Side-chain changes in a minibinder against Cmr5

The surface that the binder covered was mostly helical, a patch of methionines and other nonpolar side chains interspersed with polar and basic residues. It belonged to Cmr5, a CRISPR type III-B/RAMP module-associated protein from Endozoicomonas. The binder was a 67-residue miniprotein that faced it with helices 1, 3 and 4. All structures and outcomes here were computed, and none came from an assay.

Target sequence: MSLKVKVRRKGEQPKNDPITMDMPRTIQQQRAKFSYEKVKEVVDLNNPDAAKRFKAYANSLPAMVQMNGLGQTLAFAKSKFDSKKPEGIAWQHLYDLISAWHQRDTGCYPKTDVLEGIMSQDMHVYRQAQAETQALMVWVKQFARAEIRVDEKEGGE

Starting binder sequence: SELHYKSMLRLAGYNDEELKEQAEYFKKQLEKNPGEEVARQELKNALFFYYRRRGDYKSFGDFFESQ

This is the structural model for those sequences.
């Protein structure tokens, strides 16, 4: 019974029954949940060619970032946006999830598109953003592999 | 890599003419030594700033894809 006040800091434990393990508690759990939701958005497009391209691009993006840099890779991805082509849809979804991750209140570029943030903010933050993108992409790749399968189209063949 | 971040920090302070000079210099180095990875990275970084400031994603994308 805390008449209150949880001013006692160390080792205090909330007594709320609703405080459960259903919220992501670690950064890895947050990355995993976010990545799963974003991959499901691609699956839910019902566009197998776009989903196939997204999976391929998610698999390639970590190497592209390592070889070329985060800013360069994202600028390339943006150059490929095209809502009329599976490739363009896939690049846009991949870019958008990376930008949305960084735009979180706790992210590297809160409330700011990732390319705008790279151009307008400290290059120290850029180093952090590159590392965080790589960490996120581990999960995006894994869920893309699990949720997007080539044989999804075998039902008609 | 540390070299990429140092290059990005340096080039972020350059104006358009300085960026163009950097791109021309490293393009020339690549013509002499096509396998020189430092020159390739510097060229990509200089053109990133040059085209990004103009909103010219297509020109950067065309360059990037040609590499």
């Amino acid at each position: 019974m805390s008449l209150k006040v949880k001013v006692r800091r160390k080792g205090e434990q909330p007594k709320n029954d609703p405080i459960t393990m259903d919220m992501p508690r670690t950064i890895q759990q947050q990355r995993a949940k976010f990545s799963y939701e974003k991959v499901k958005e691609v699956v839910d497009l019902n566009n197998p060619d776009a989903a196939k391209r997204f999976k391929a691009y998610a698999n390639s993006l970590p190497a592209m970032v390592q070889m070329n840099g985060l800013g360069q890779t994202l600028a390339f991805a943006k150059s490929k946006f095209d809502s009329k082509k599976p490739e363009g849809i896939a690049w846009q979804h991949l870019y958008d999830l990376i930008s949305a991750w960084h735009q979180r209140d706790t992210g590297c570029y809160p409330k700011t598109d990732v390319l705008e943030g790279i151009m307008s903010q400290d290059m120290h933050v850029y180093r952090q953003a590159q590392a965080e993108t790589q960490a996120l992409m581990v999960w995006v790749k894994q869920f893309a592999r699990a949720e997007i399968r080539v044989d999804e189209k075998e039902g008609g063949e | 890599s540390e070299l990429h971040y140092k290059s990005m920090l340096r080039l972020a302070g350059y104006n358009d003419e300085e960026l163009k000079e950097q791109a021309e210099y490293f393009k020339k180095q690549l013509e002499k030594n096509p396998g020189e990875e430092v020159a390739r990275q510097e060229l990509k970084n200089a053109l990133f700033f040059y085209y990004r400031r103009r909103g010219d994603y297509k020109s950067f994308g065309d360059f990037f894809e040609s590499q």

Each mutant carried one mutation in the current lead, the best binder up to that point, and was compared with it. The starting binder was the first lead.

1. Judged against the current lead, the Tyr5Leu mutant's predicted hold on the target was far looser. In binder helix 1, Tyr5 had rested against the target's Tyr126, Arg127 and Gln130. The mutant could not be placed reliably on the target, so its contacts were unknown. Leucine probably lacked the reach and polar tip that suited this partly polar site. Tyr5 stayed.

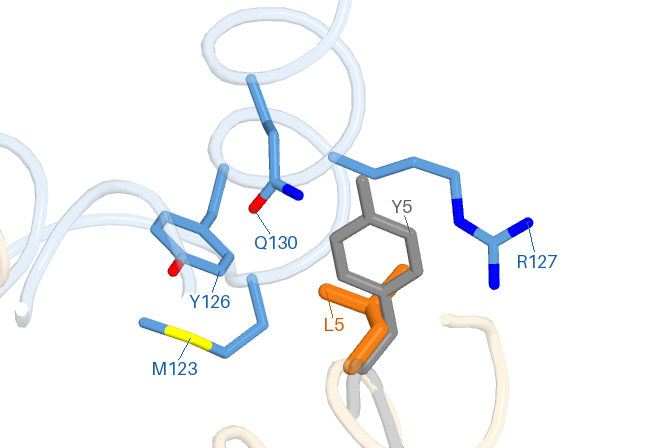
Tyr5Leu overlaid on the earlier pose, with the old side chain gray, the new one orange, and target Met123, Tyr126, Arg127 and Gln130 blue. In every panel, a dashed line is a polar contact in that particular model; the text goes by what most predictions agree on, which may be fewer bonds.

2. Checked in silico, Leu9Asp looked like a large upgrade. This helix 1 position lay against the target's Met123 both before and after, so the contacts did not explain the gain. One possibility was that the site was partly exposed to water and suited a side chain with a polar group. The mutant became the current lead.

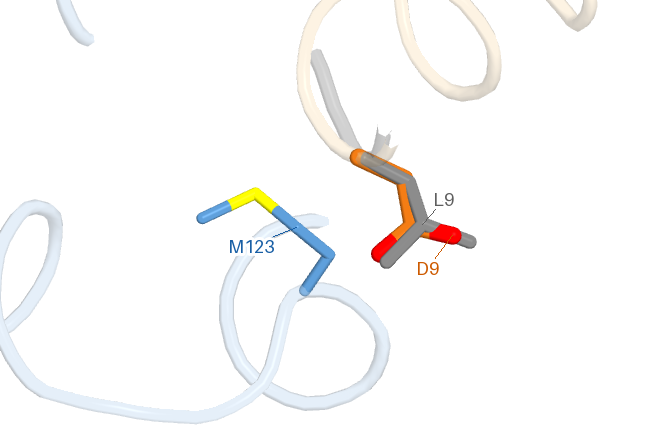
Leu9Asp beside target Met123.

3. Phe60Ser made predicted binding much weaker. From binder helix 4, the phenyl ring had covered the target's Gln72 and Ala75, whereas the serine mutant had no dependable bound arrangement. A small hydroxyl group in place of a broad ring would be expected to leave a gap in the interface. The lead kept Phe60.

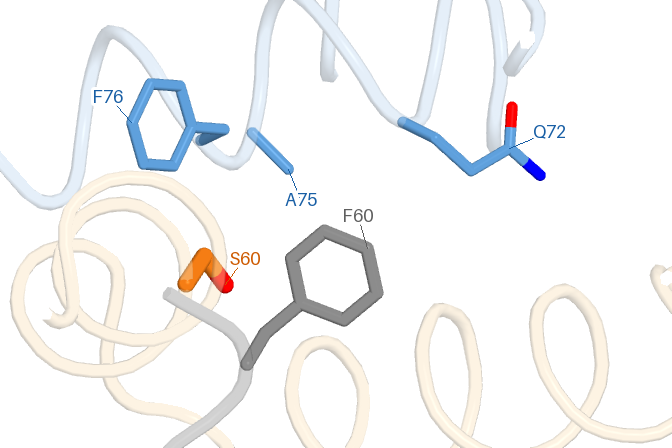
Phe60Ser superimposed on the earlier pose, with target Gln72, Ala75 and Phe76.

4. Glu36Asp was predicted to be roughly affinity-neutral. The residue sat in a binder loop, and neither side chain made a lasting contact with the target. Removing a methylene group while keeping the negative charge presumably changed little that the target could sense. The mutation was not carried forward.

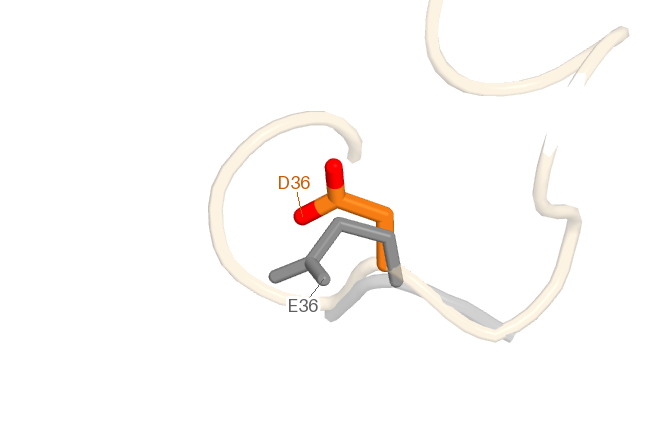
Glu36Asp, with no target residue near enough to draw.

5. In silico, the Glu65Asp mutant's affinity declined relative to the current lead. Glu65, in binder helix 4, had leaned on the target's Phe76 and formed a salt bridge with its Lys80. Aspartate kept the bridge but lost the packing, and binder Lys44 also stopped packing against target Asn68. Side-chain length therefore seemed to matter even with the charge preserved. Glu65 was retained.

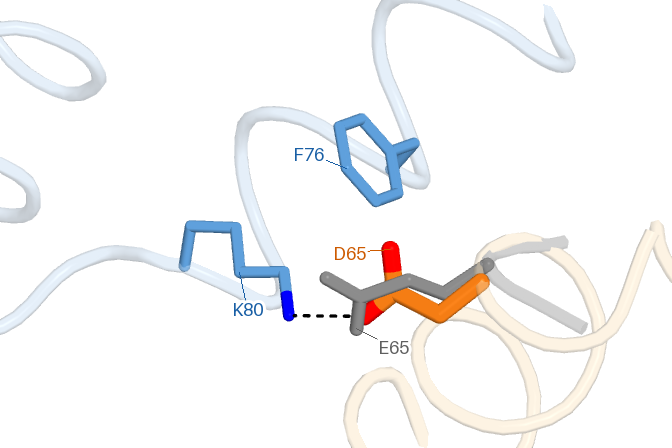
Glu65Asp with target Phe76 and Lys80.

6. Tyr5Asp weakened modelled binding to the target. The aspartate stayed against target Arg127, formed a salt bridge with it and hydrogen-bonded to Gln130, but it gave up the tyrosine's packing on Tyr126 and Gln130. The new polar interactions apparently could not repay the loss of the ring, which leucine had also failed to replace. The lead was unchanged.

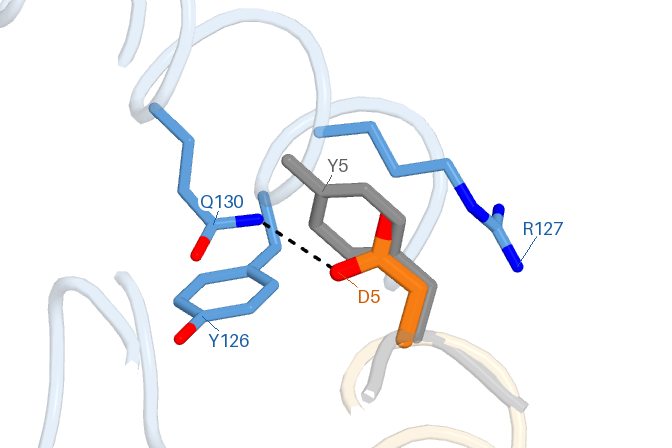
Tyr5Asp among target Tyr126, Arg127 and Gln130.

7. Compared with the current lead, the Phe48Gln mutant had a far looser computed grip. Phe48 had projected from binder helix 3 into a largely nonpolar site formed by the target's Gly71, Gln72, Ala75, Leu115, Ile118 and Met119. No trustworthy complex emerged for the mutant. Glutamine probably filled the site poorly, and burying an amide is costly without hydrogen-bond partners. Phe48 stayed.

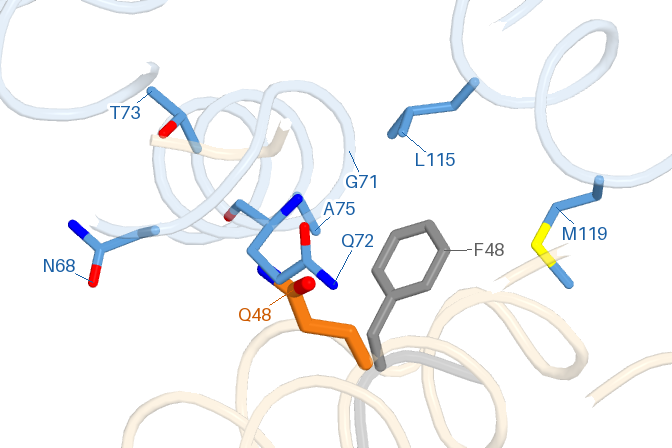
Phe48Gln overlaid on the earlier pose, with target residues including Gly71, Gln72, Ala75, Leu115 and Met119.

8. When modelled, Asp9Tyr looked like a wash. Tyrosine lay against the target's Met123, just as aspartate had. Since a large neutral ring did about as well as a small acid, negative charge was unlikely to be the whole reason for the earlier gain over leucine. The lead kept Asp9.

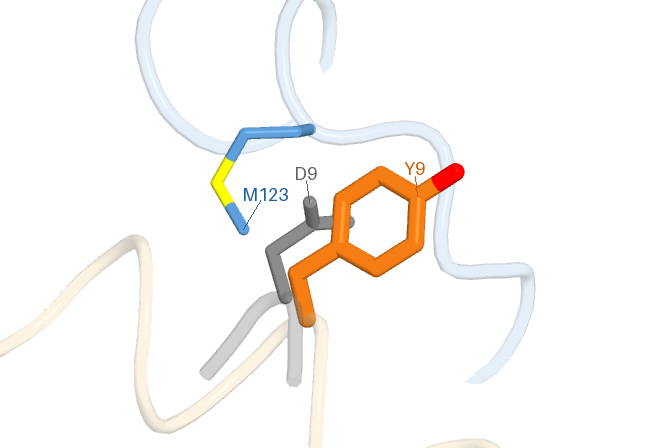
Asp9Tyr next to target Met123.

9. Lys44Leu made predicted binding much stronger. In binder helix 3, lysine had packed against and hydrogen-bonded to the target's Asn68. Leucine gave up that bond but nestled against both Asn68 and Gln72. Elsewhere, binder Arg40 gained hydrogen bonds to target Asn68 and the backbone of Met67, and binder Phe64 came to rest on target Thr73. A compact, uncharged side chain may have fitted better while letting Arg40 approach. This mutant, which also carried Asp9, became the current lead.

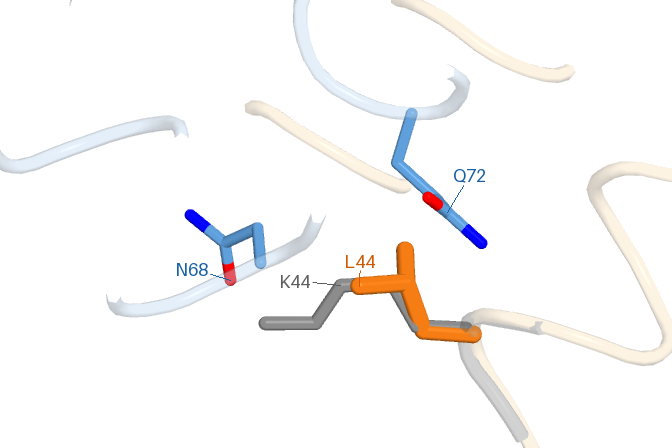
Lys44Leu with target Asn68 and Gln72.

10. The prediction for Gln41Tyr was affinity-reducing. Gln41, in binder helix 3, had only grazed the target's Met67, and tyrosine found no stable contact, although binder Met8 gained packing against target Gln72. These small shifts gave no clear explanation for the decline. The mutation was dropped.

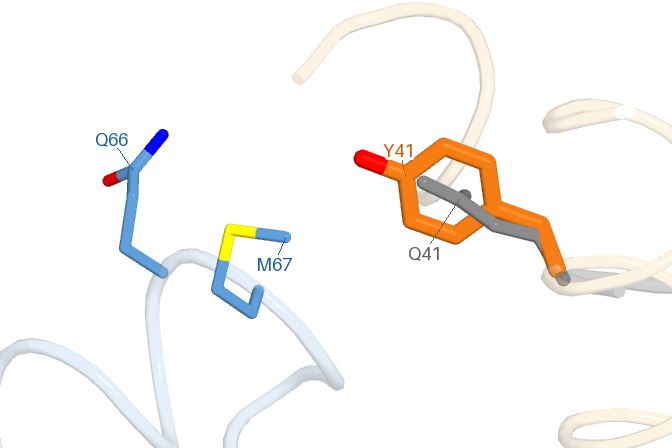
Gln41Tyr near target Gln66 and Met67.

11. In silico, the affinity of the Glu36Asp mutant, now built on the lead containing Leu44, was about on par with that lead. Once again, neither acid in this binder loop engaged the target in any sustained way, so the swap appeared unimportant in both backgrounds. Glu36 remained.

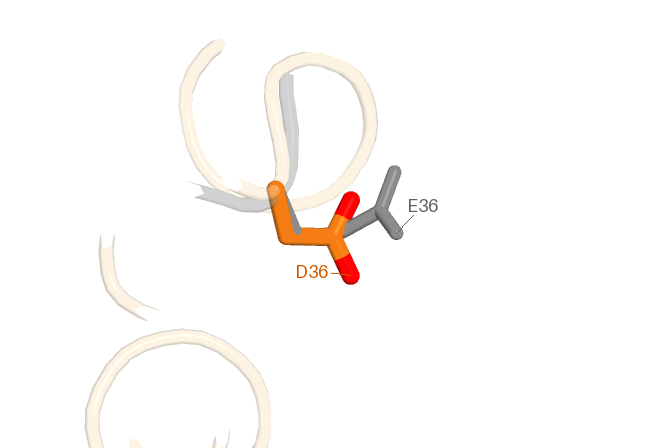
Glu36Asp, with the target too distant for any of its residues to be shown.

12. Gly61Tyr greatly weakened computed binding. The glycine in binder helix 4 had just brushed the target's Phe76 and Ser79. Tyrosine packed against Phe76, Ser79 and Lys80 and hydrogen-bonded to Lys80, while binder Phe64 lost its contact with target Thr73. The bulky ring may have nudged the helix out of its preferred seat, so added contacts need not mean a better fit. Gly61 was kept.

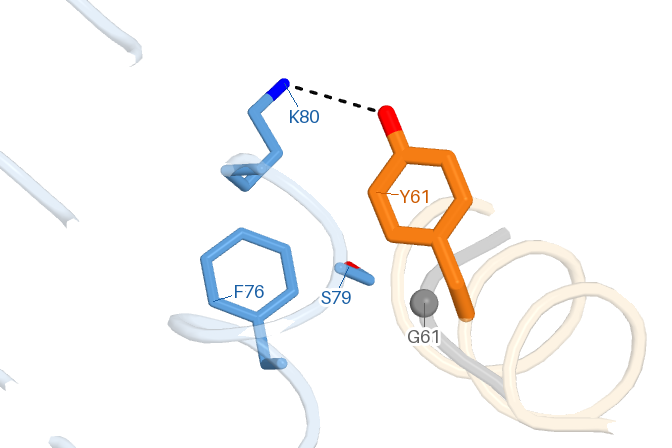
Gly61Tyr with target Phe76, Ser79 and Lys80.

13. Set against the current lead, the Asp9Glu mutant's predicted hold was neither appreciably firmer nor looser. The longer acid kept the contact with target Met123. Aspartate, tyrosine and glutamate had now performed similarly here, which suggested tolerance of size among side chains bearing a polar group. Asp9 stayed in the lead.

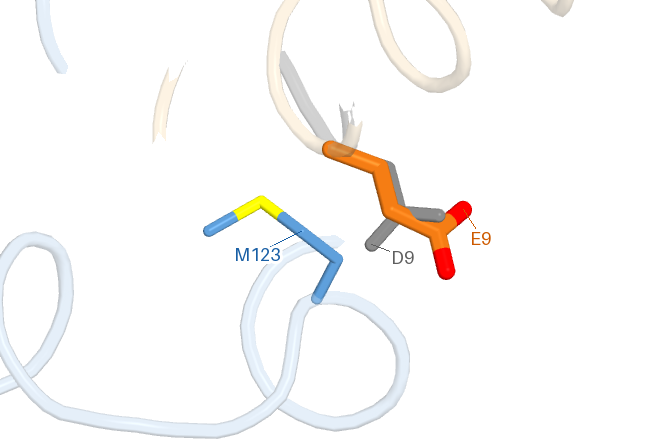
Asp9Glu beside target Met123.

14. Checked computationally, Glu65His looked like a downgrade. Histidine only skimmed the target's Phe76, where glutamate had packed, and the salt bridge to target Lys80 was gone. Together with the aspartate result, this suggested that the site favored an acid long enough to lie along the ring while reaching the lysine. The lead kept Glu65.

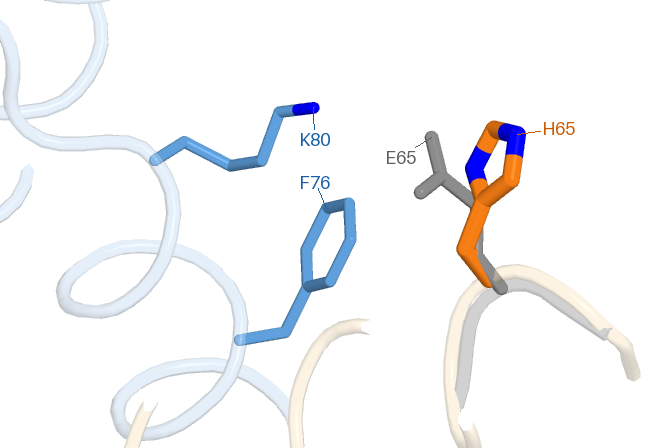
Glu65His with target Phe76 and Lys80.

15. Met8Asp made modelled binding far weaker. In the current lead, Met8 of helix 1 lay against the target's Tyr126, but aspartate made no persistent contact. Binder His4 also lost its packing and hydrogen bond with Tyr126, and binder Glu2 lost its salt bridge to target Arg127. Replacing a flexible nonpolar side chain with a short charged one seemed to loosen this stretch of the helix from the target. Met8 was retained.

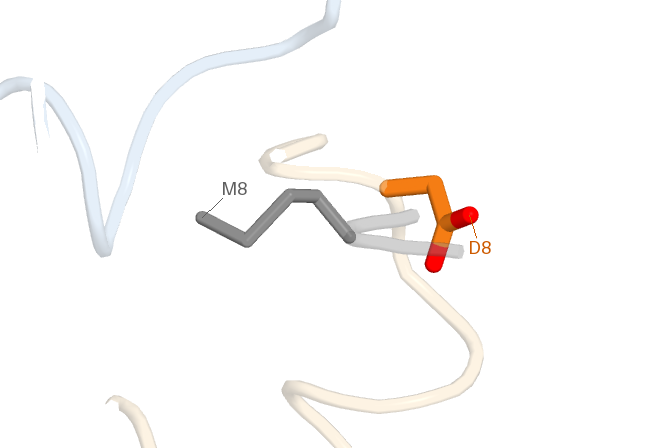
Met8Asp, with the old binder overlaid on the new pose and no target residue close enough to draw.

16. Leu44Phe sharply weakened predicted binding to the target. Phenylalanine touched target Asn68 and Gln72 as leucine had, so the contacts alone did not account for the loss. With lysine also far behind leucine, the site appeared to favor a nonpolar side chain of moderate size, the ring perhaps being too bulky or rigid. Leu44 stayed.

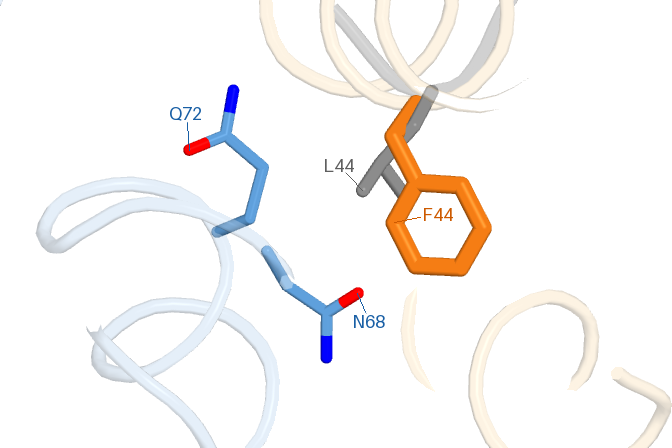
Leu44Phe with target Asn68 and Gln72.

The best design overall was mutant 9, which combined Leu9Asp and Lys44Leu. It was predicted to bind far better than the starting binder, and its interface was modelled with confidence.

Final binder sequence: SELHYKSMDRLAGYNDEELKEQAEYFKKQLEKNPGEEVARQELLNALFFYYRRRGDYKSFGDFFESQ

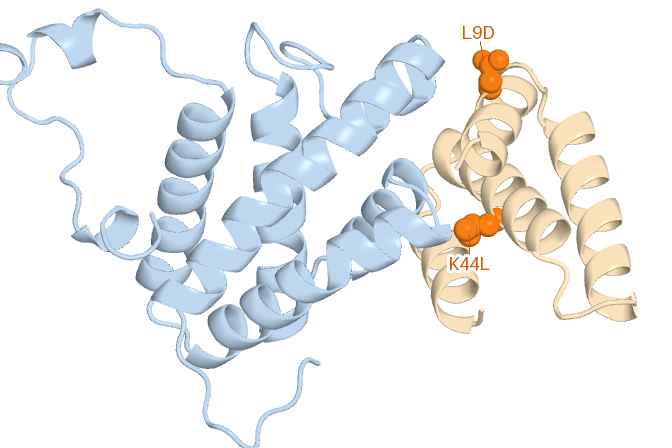
The final complex, with the target pale blue, the binder pale orange, and the side chains changed by Leu9Asp and Lys44Leu as orange spheres.

The predictions favored an interface carried by aromatic binder residues: Phe48 in the nonpolar site around target Leu115, Ile118 and Met119, Phe60 over target Gln72 and Ala75, and Tyr5 against target Tyr126, Arg127 and Gln130. Binder Tyr57 and Phe64 also packed broadly, although no mutant tested them. Around these rings, the preferred binder side chains were a nonpolar methionine at position 8, a medium-sized aliphatic leucine at 44, and a long acidic glutamate at 65 to span target Phe76 and Lys80. At position 9, aspartate was far preferable to leucine, and glutamate or tyrosine served about as well as aspartate. Loop position 36 accepted either acid.

The predictions argued against replacing the binder's rings at 5, 48 and 60 with smaller side chains, placing an acid at 8, and shortening or removing the acid at 65. They also disfavored lysine or phenylalanine at 44 and tyrosine at 41 or 61, even where the added bulk touched more of the target.